The binding site on this DNA ligase LigA-related protein mixes aromatic rings, acidic side chains and small polar groups across helices and loops. A helical minibinder of 79 residues must therefore cover nonpolar surface without stranding the charges beside it. All structures and binding outcomes here are predicted by computation, and none has been measured.

Target sequence: MDNNFRNHQQIYELIKRRRNQILVHSYIYFRLFDNIISDETFDKWANELIDLQKQYPDISSQVELYETFKSFTSVGCSSMLPLDNEKLATRAYQLLNEHHKRNSN

Starting binder: MDEEIRELLRELARRMARGESRASYGELARRLDRLGAPARPLVEIGYRVRRGKPFEEALAESPELSPEIRRVFEEAYRQ

This is the structural model for those sequences.
């Protein structure tokens, strides 16, 4: 019983993390024409999220951004995602600035 | 069309056709954006193609591109 609850929570948190990662890195890519992560890493995270949503549909429906990501597919990131968001932009600029600071010494 | 924009479109298309990463062509996209060219739909095409969409379909789905930009980009992509 408790092991199923911990697995549920672990999957819940992973879906949540992947949804937020895909949003912020999509903003960096499609609005700022820049990158922090490789195309390979972005694609791996996108594919993992798609697989998690298929494998755990009940958990997926309980995680934030479900309506945004329920139809998320490998070929529709920019056109399917709500990237015109001020809080998202702020987070994306913070991450990008931190990245450039670490790698441009 | 400005010749600088035309050459940037060609080089961006060539790099996308070679399967280069966005890190390879990001500066080209930023330069196009600063010049007032439609960088956003162009990088979207590159992403969709990298994710498996046929180029012709991705190009057709980009209504913001003028006929001249489409021709220049498509010609360079196929070369």
């Amino acid at each position: 019983m408790d092991n199923n609850f911990r697995n549920h929570q672990q999957i819940y948190e992973l879906i949540k993390r992947r949804r937020n990662q895909i949003l912020v890195h999509s903003y960096i890519y499609f609005r700022l024409f820049d990158n922090i992560i490789s195309d390979e890493t972005f694609d791996k995270w996108a594919n993992e999220l798609i697989d998690l949503q298929k494998q755990y549909p009940d958990i997926s429906s309980q995680v934030e951004l479900y309506e945004t990501f329920k139809s998320f597919t490998s070929v529709g990131c920019s056109s399917m995602l709500p990237l015109d968001n001020e809080k998202l932009a702020t987070r994306a600029y913070q991450l990008l600035n931190e990245h450039h600071k670490r790698n441009s010494n | 069309m400005d010749e600088e924009i035309r050459e940037l479109l060609r080089e961006l298309a060539r790099r996308m056709a070679r399967g280069e990463s966005r890190a390879s062509y990001g500066e080209l996209a930023r330069r196009l954006d600063r010049l007032g060219a439609p960088a956003r739909p162009l990088v979207e095409i590159g992403y969709r193609v990298r994710r498996g969409k046929p180029f012709e379909e991705a190009l057709a789905e980009s209504p913001e591109l003028s006929p001249e930009i489409r021709r220049v980009f498509e010609e360079a992509y196929r070369q």

Each round edits the template, meaning the best design up to that point, and is judged against it.

## Round 1: position 21

Changing serine 21 to threonine, in a binder loop, leaves the calculation indifferent. Either residue only grazes the target's Asp39, so the added methyl group appears to have little to act on. The template keeps serine.

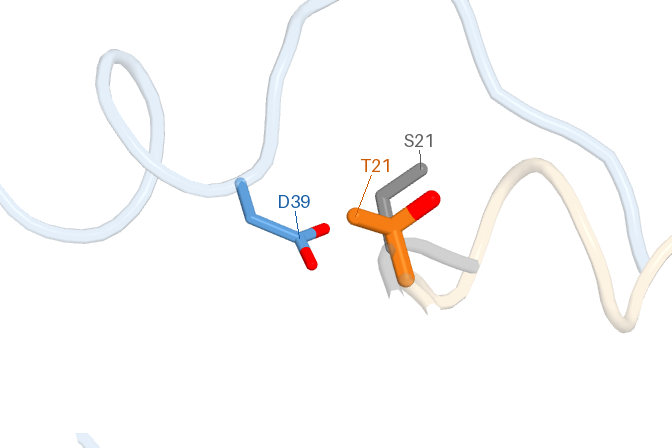
Serine 21 to threonine near the target's Asp39, with the old side chain in gray, the new one in orange and target residues in blue. Each close-up shows one of several predicted models, with close polar atoms joined by dashes; a bond that most other predictions lack is treated as absent in the text.

## Round 2: position 47

The edit of tyrosine 47 to methionine, in binder helix 3, is strongly disfavored. Methionine still lies against the target's Tyr29 and Phe30, but the binder's Arg22 loses its backbone hydrogen bond to target Asp39, and its Arg50 loses a salt bridge to target Asp43. A flexible chain may seat the helix less well than a flat ring does. Tyrosine stays.

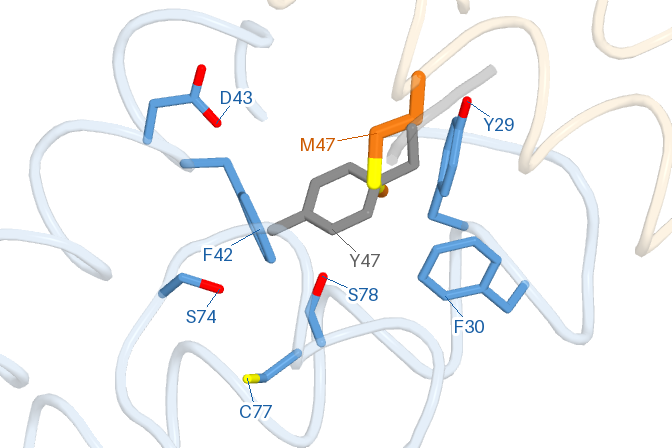
Tyrosine 47 to methionine among the target's Tyr29, Phe30, Phe42 and neighbors.

## Round 3: position 47

Tyrosine 47 to valine is also heavily disfavored by the calculation, which finds no reliable placement for the binder. The short, branched side chain probably cannot span the distance to the target's Tyr29 and Phe30. Hydrophobicity alone seems insufficient, and the template is unchanged.

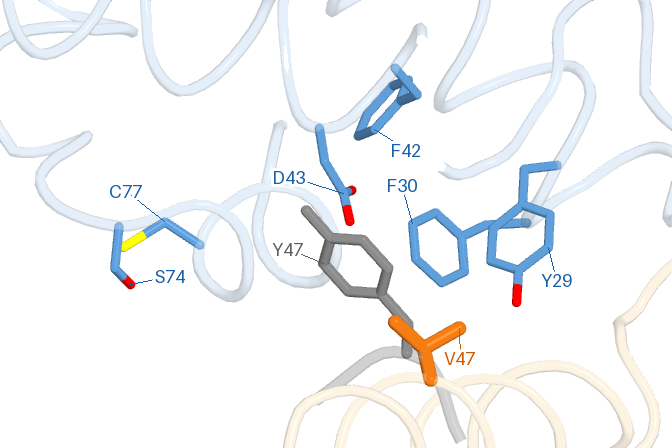
Tyrosine 47 to valine, with the target's Tyr29, Phe30 and Phe42.

## Round 4: positions 26 and 51

Glycine 26 to phenylalanine in helix 2, together with arginine 51 to lysine in helix 3, is favored. Where glycine hardly reached the target's Phe33, the new ring rests against Tyr29, Phe33, Asp34 and Asn35, plausibly filling vacant space. Lysine preserves the salt bridge to target Asp43 and the contact with Val75, and adds a hydrogen bond to Ser74. The binder's Tyr47 now reaches Val75 too. This round cannot divide the credit, and both edits enter the template.

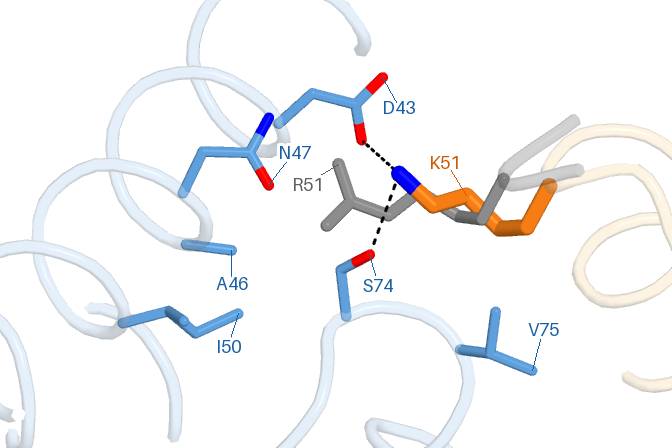
Arginine 51 to lysine, with target residues including Asp43, Ser74 and Val75.

## Round 5: position 30

The calculation disfavors arginine 30 to glutamine, in helix 2. Glutamine still touches the target's Phe33 and hydrogen-bonds to its backbone, but a neutral amide cannot retain arginine's salt bridge to Asp34. The backbone hydrogen bond between binder Arg22 and target Asp39 also disappears. Positive charge may help beside this acidic loop residue, and arginine is retained.

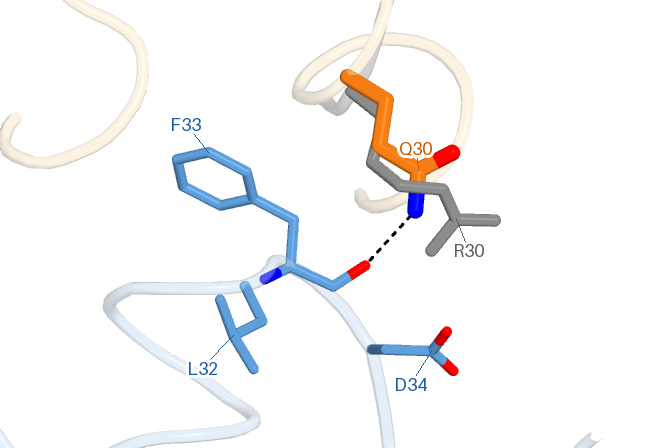
Arginine 30 to glutamine beside the target's Leu32, Phe33 and Asp34.

## Round 6: position 33

Aspartate 33 to asparagine, also in binder helix 2, is neither favored nor disfavored. These similarly shaped residues both lean on the target's Phe33, suggesting that the charge matters little. Binder Tyr47 loses touch with target Val75, and binder Arg50 its salt bridge to target Asp43, at no evident cost. The edit is not kept.

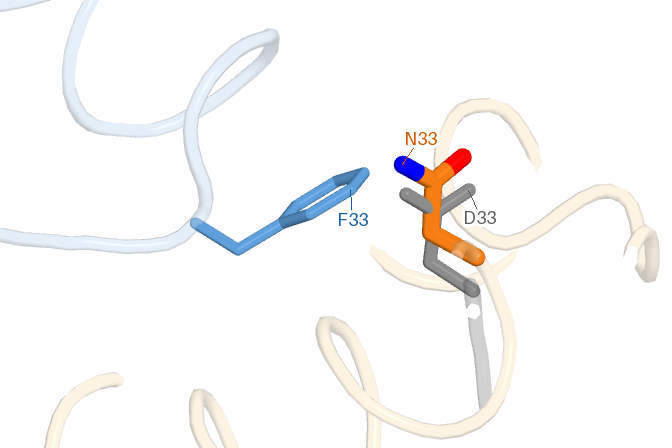
Binder aspartate 33 to asparagine against the target's Phe33.

## Round 7: position 22

Replacing arginine 22 with methionine, in helix 2, is favored by the calculation. The salt bridge to target Asp39 is given up, but methionine lies along both Tyr29 and Asp39 and keeps the backbone hydrogen bond to the latter. Elsewhere, binder Arg48 gains a hydrogen bond to target Ser79, while binder Arg50 lets go of Asp43 but remains paired with Asp39. With that acid still compensated, a nonpolar chain may be the better neighbor for Tyr29. Methionine joins the template.

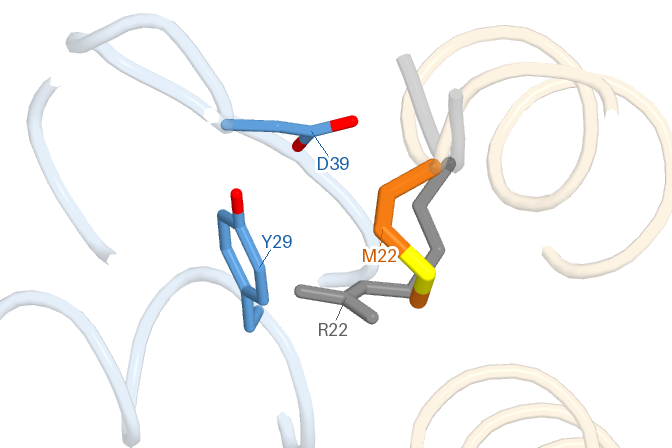
Arginine 22 to methionine beside the target's Tyr29 and Asp39.

## Round 8: positions 29 and 40

Alanine 29 to valine in helix 2, with arginine 40 to phenylalanine in helix 3, comes out about level with the template. Valine meets the target's Phe33 as alanine did. Phenylalanine removes the close approach of like charges at target Arg31, but trades contact with Arg31 and Phe33 for contact with Phe30. Binder Glu44 gains a hydrogen bond to target Ser78 as Tyr47 leaves that residue. Gains and losses may cancel, and neither edit is adopted.

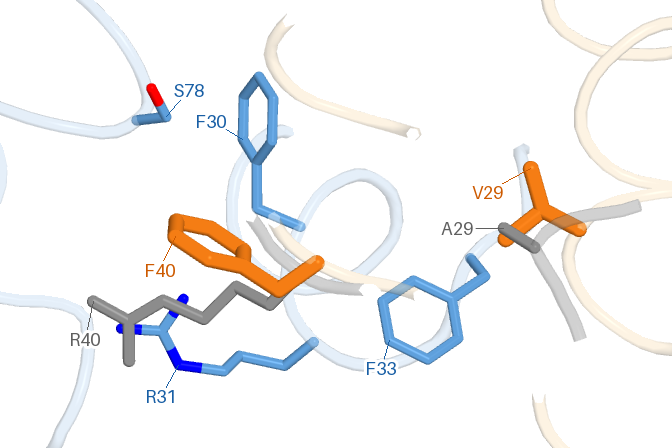
Arginine 40 to phenylalanine and alanine 29 to valine, with the target's Phe30, Arg31, Phe33 and Ser78.

## Round 9: positions 39 and 40

Alanine 39 to valine and arginine 40 to methionine, both in helix 3, are sharply disfavored as a pair. Valine still touches target Phe33, whereas methionine contacts only Arg31. The binder's Met22 also parts from target Tyr29, and its Arg30 no longer rests on the Phe33 side chain. Since round 8 tolerates the loss of Arg40, crowding by valine is a plausible cause, although methionine cannot be excluded. The template stands.

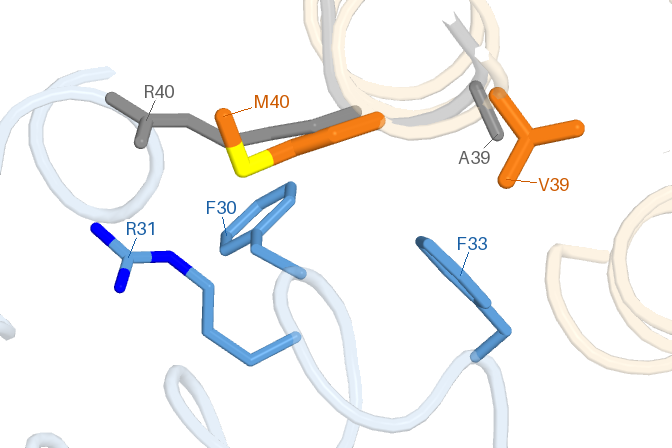
Arginine 40 to methionine and alanine 39 to valine near the target's Phe30, Arg31 and Phe33.

## Round 10: positions 30 and 50

The calculation strongly disfavors arginine 30 to lysine in helix 2 combined with arginine 50 to leucine in helix 3. No dependable complex emerges. In the template, Arg30 hydrogen-bonds to the backbone of target Phe33, and Arg50 supplies the salt bridge to target Asp39. Leucine cannot pair with that acid, and lysine lacks arginine's broad hydrogen-bonding group. Either could be responsible, and both arginines remain.

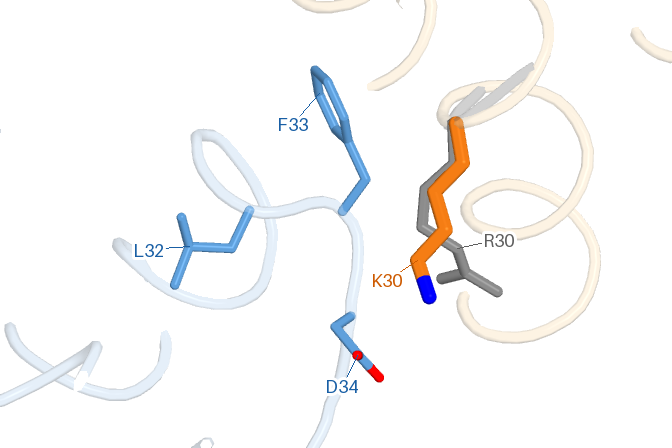
Arginine 30 to lysine, with the variant laid onto the template's pose near the target's Leu32, Phe33 and Asp34.

## Round 11: positions 40 and 51

Arginine 40 to aspartate, with lysine 51 to asparagine, both in helix 3, is disfavored by a wide margin. The binder's position becomes too uncertain to interpret. Aspartate might be expected to complement target Arg31, but it offers little surface to Phe33, while the short, neutral asparagine cannot form lysine's salt bridge to Asp43. The effects cannot be separated, and both edits are dropped.

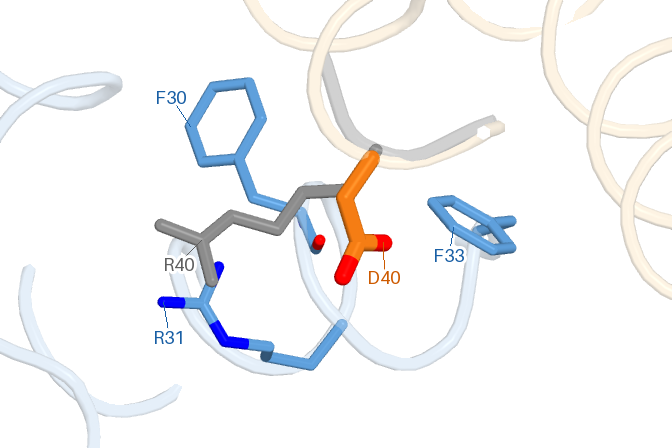
Arginine 40 to aspartate, with the variant superposed on the template's pose by the target's Phe30, Arg31 and Phe33.

## Round 12: position 47

Tyrosine 47 to lysine is strongly disfavored by the calculation, and again no credible binding arrangement results. In the current template, tyrosine nestles among the target's Tyr29, Phe30, Phe42, Val75, Gly76, Ser78 and Ser79, and hydrogen-bonds to the Val75 backbone. Lysine would remove the ring and place a charge in largely uncharged surroundings, which probably explains the result. The template keeps tyrosine.

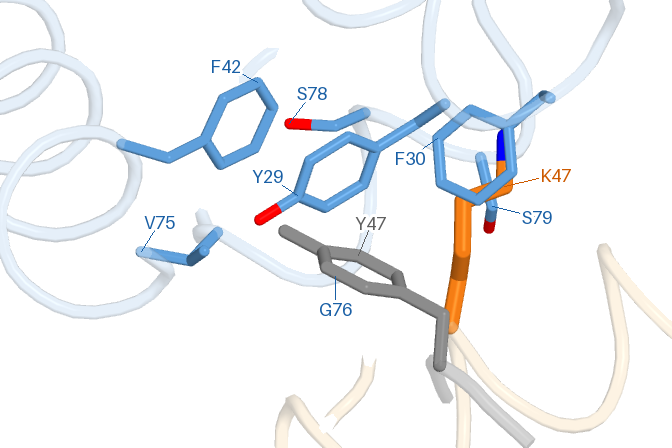
Tyrosine 47 to lysine, with the variant laid onto the template's pose among target residues including Tyr29, Phe30, Phe42 and Val75.

## Round 13: position 47

With tyrosine 47 changed to tryptophan, the design is disfavored, though less severely. The binder docks differently: tryptophan lies against the target's Leu96, Asn97 and His100 and hydrogen-bonds to Asp34 and His100. The larger ring may not fit the original recess, which seems to need tyrosine's dimensions as well as its aromatic character. The edit is discarded.

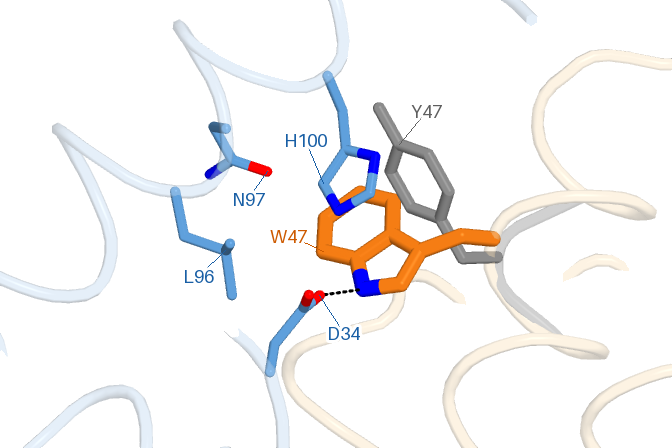
Tyrosine 47 to tryptophan, with the old binder laid onto the new pose by the target's Asp34, Leu96, Asn97 and His100.

## Round 14: position 23

Alanine 23 to glutamine, in helix 2, is favored. Both residues merely brush the target's Asn35, so local contacts do not explain the gain. The visible changes lie in helix 3, where Glu44 meets target Ser78. Tyr47 also shifts its hydrogen bond from the backbone of target Val75 to that of Ser74, and exchanges Gly76 and Ser79 for Cys77. Glutamine becomes part of the template.

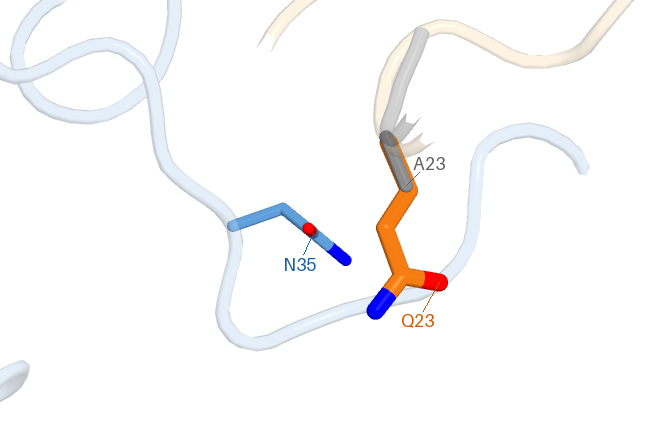
Alanine 23 to glutamine near the target's Asn35.

## Round 15: positions 26 and 29

The calculation disfavors phenylalanine 26 to arginine together with alanine 29 to valine, both in helix 2. Arginine forms a salt bridge to target Asp34 and a hydrogen bond to Asn35, but abandons Tyr29 and Phe33. Valine keeps alanine's contact with Phe33. Binder Met22 moves toward target Phe33 and Asp34, losing its hold on Asp39. Valine 29 belongs to a neutral pair in round 8, so the missing ring is the likelier cause, though it is not tested alone. Neither edit is kept.

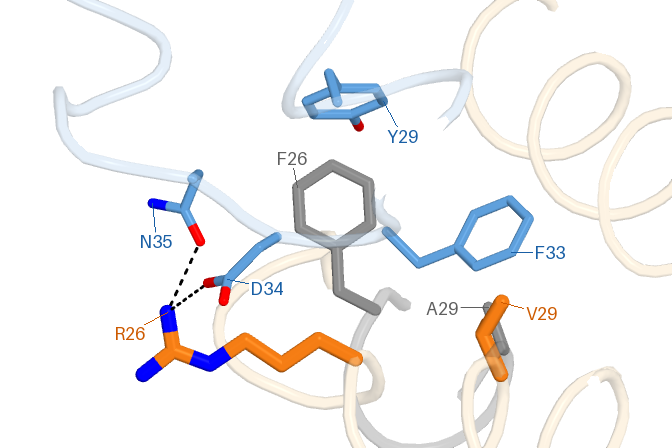
Phenylalanine 26 to arginine and alanine 29 to valine, with the target's Tyr29, Phe33, Asp34 and Asn35.

## Round 16: position 51

Lysine 51 to glutamine, in helix 3, is disfavored. Contact with target Val75 survives, but the salt bridge to Asp43 becomes a hydrogen bond from a neutral group, and the link to Ser74 is lost. Binder Tyr47 also loses its hydrogen bond to the Ser74 backbone. Both the charge and the bond to serine may contribute, and lysine stays.

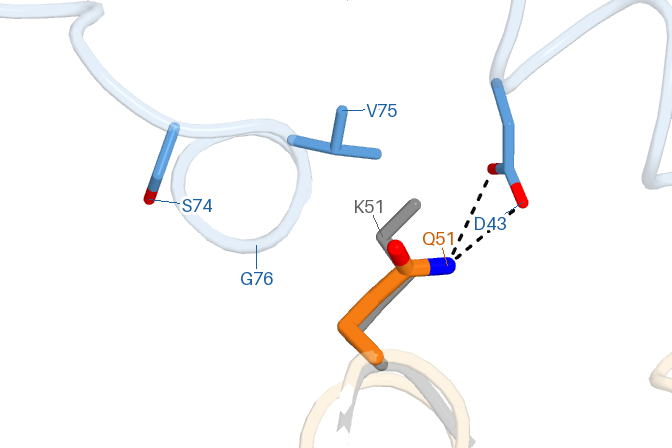
Lysine 51 to glutamine beside the target's Asp43, Ser74, Val75 and Gly76.

## Round 17: position 51

Returning lysine 51 to arginine is likewise disfavored by the calculation. Arginine maintains the salt bridge to target Asp43 and the contact with Val75, yet fails to engage Ser74, and binder Tyr47 reverts to bonding with the Val75 backbone. Charge alone therefore seems insufficient, and lysine's compact amine may be better able to serve Asp43 and Ser74 at once. This suggests that lysine contributes to the gain in round 4, and it is retained.

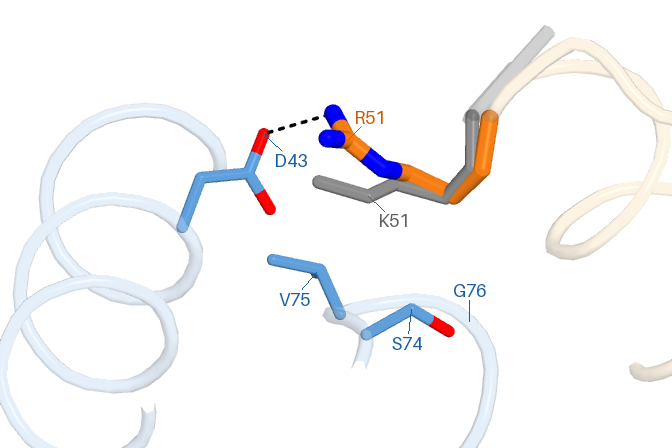
Lysine 51 to arginine beside the target's Asp43, Ser74, Val75 and Gly76.

## The final design and what the site favors

The best design overall is the template from round 14, which the calculation strongly favors over the start and places on the target with confidence. It carries arginine 22 to methionine, alanine 23 to glutamine, glycine 26 to phenylalanine and arginine 51 to lysine.

Final binder: MDEEIRELLRELARRMARGESMQSYFELARRLDRLGAPARPLVEIGYRVRKGKPFEEALAESPELSPEIRRVFEEAYRQ

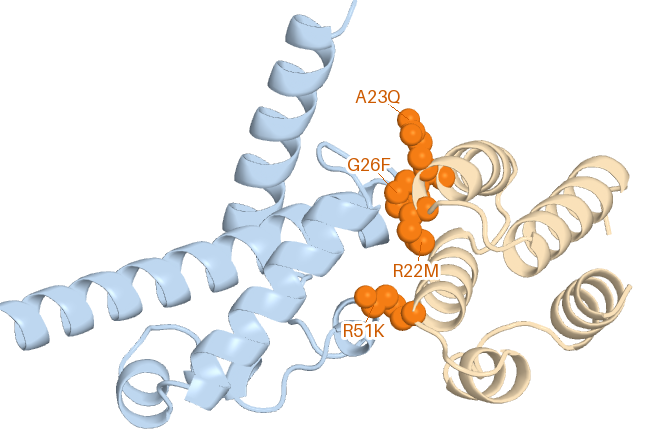
The final complex, with the target in pale blue, the binder in pale orange and side chains that differ from the start as orange spheres.

The predictions favor a binder that covers the target's aromatic residues and borders them with well-placed positive charges. Binder position 47 is best served by tyrosine, lodged against target Tyr29, Phe30 and Phe42 and bonded to the Ser74 backbone. Phenylalanine at 26, with support from paired edits only, spans target Tyr29 and Phe33, while methionine at 22 adds nonpolar contact with Tyr29. Around target Phe33, the modelled interface also uses binder Ala29, Asp33, Ala39, Arg40 and Val43.

Among polar groups, the predictions favor lysine at binder position 51 for target Asp43 and Ser74, and arginine at 30 beside the Phe33 loop. Arg50 pairs with target Asp39 and Asp43, although its contribution is never isolated. Glutamine at 23 helps for no clear reason, and binder positions 21 and 33 tolerate conservative changes.

The calculations argue against aliphatic, charged or oversized replacements for Tyr47, and more tentatively against added bulk at 39 or loss of the charge at 50. They also caution against designing by charge alone: removing the repulsion at target Arg31 never yields a gain in the combinations tried, and a new salt bridge from position 26 accompanies a poorer design when aromatic contact is lost.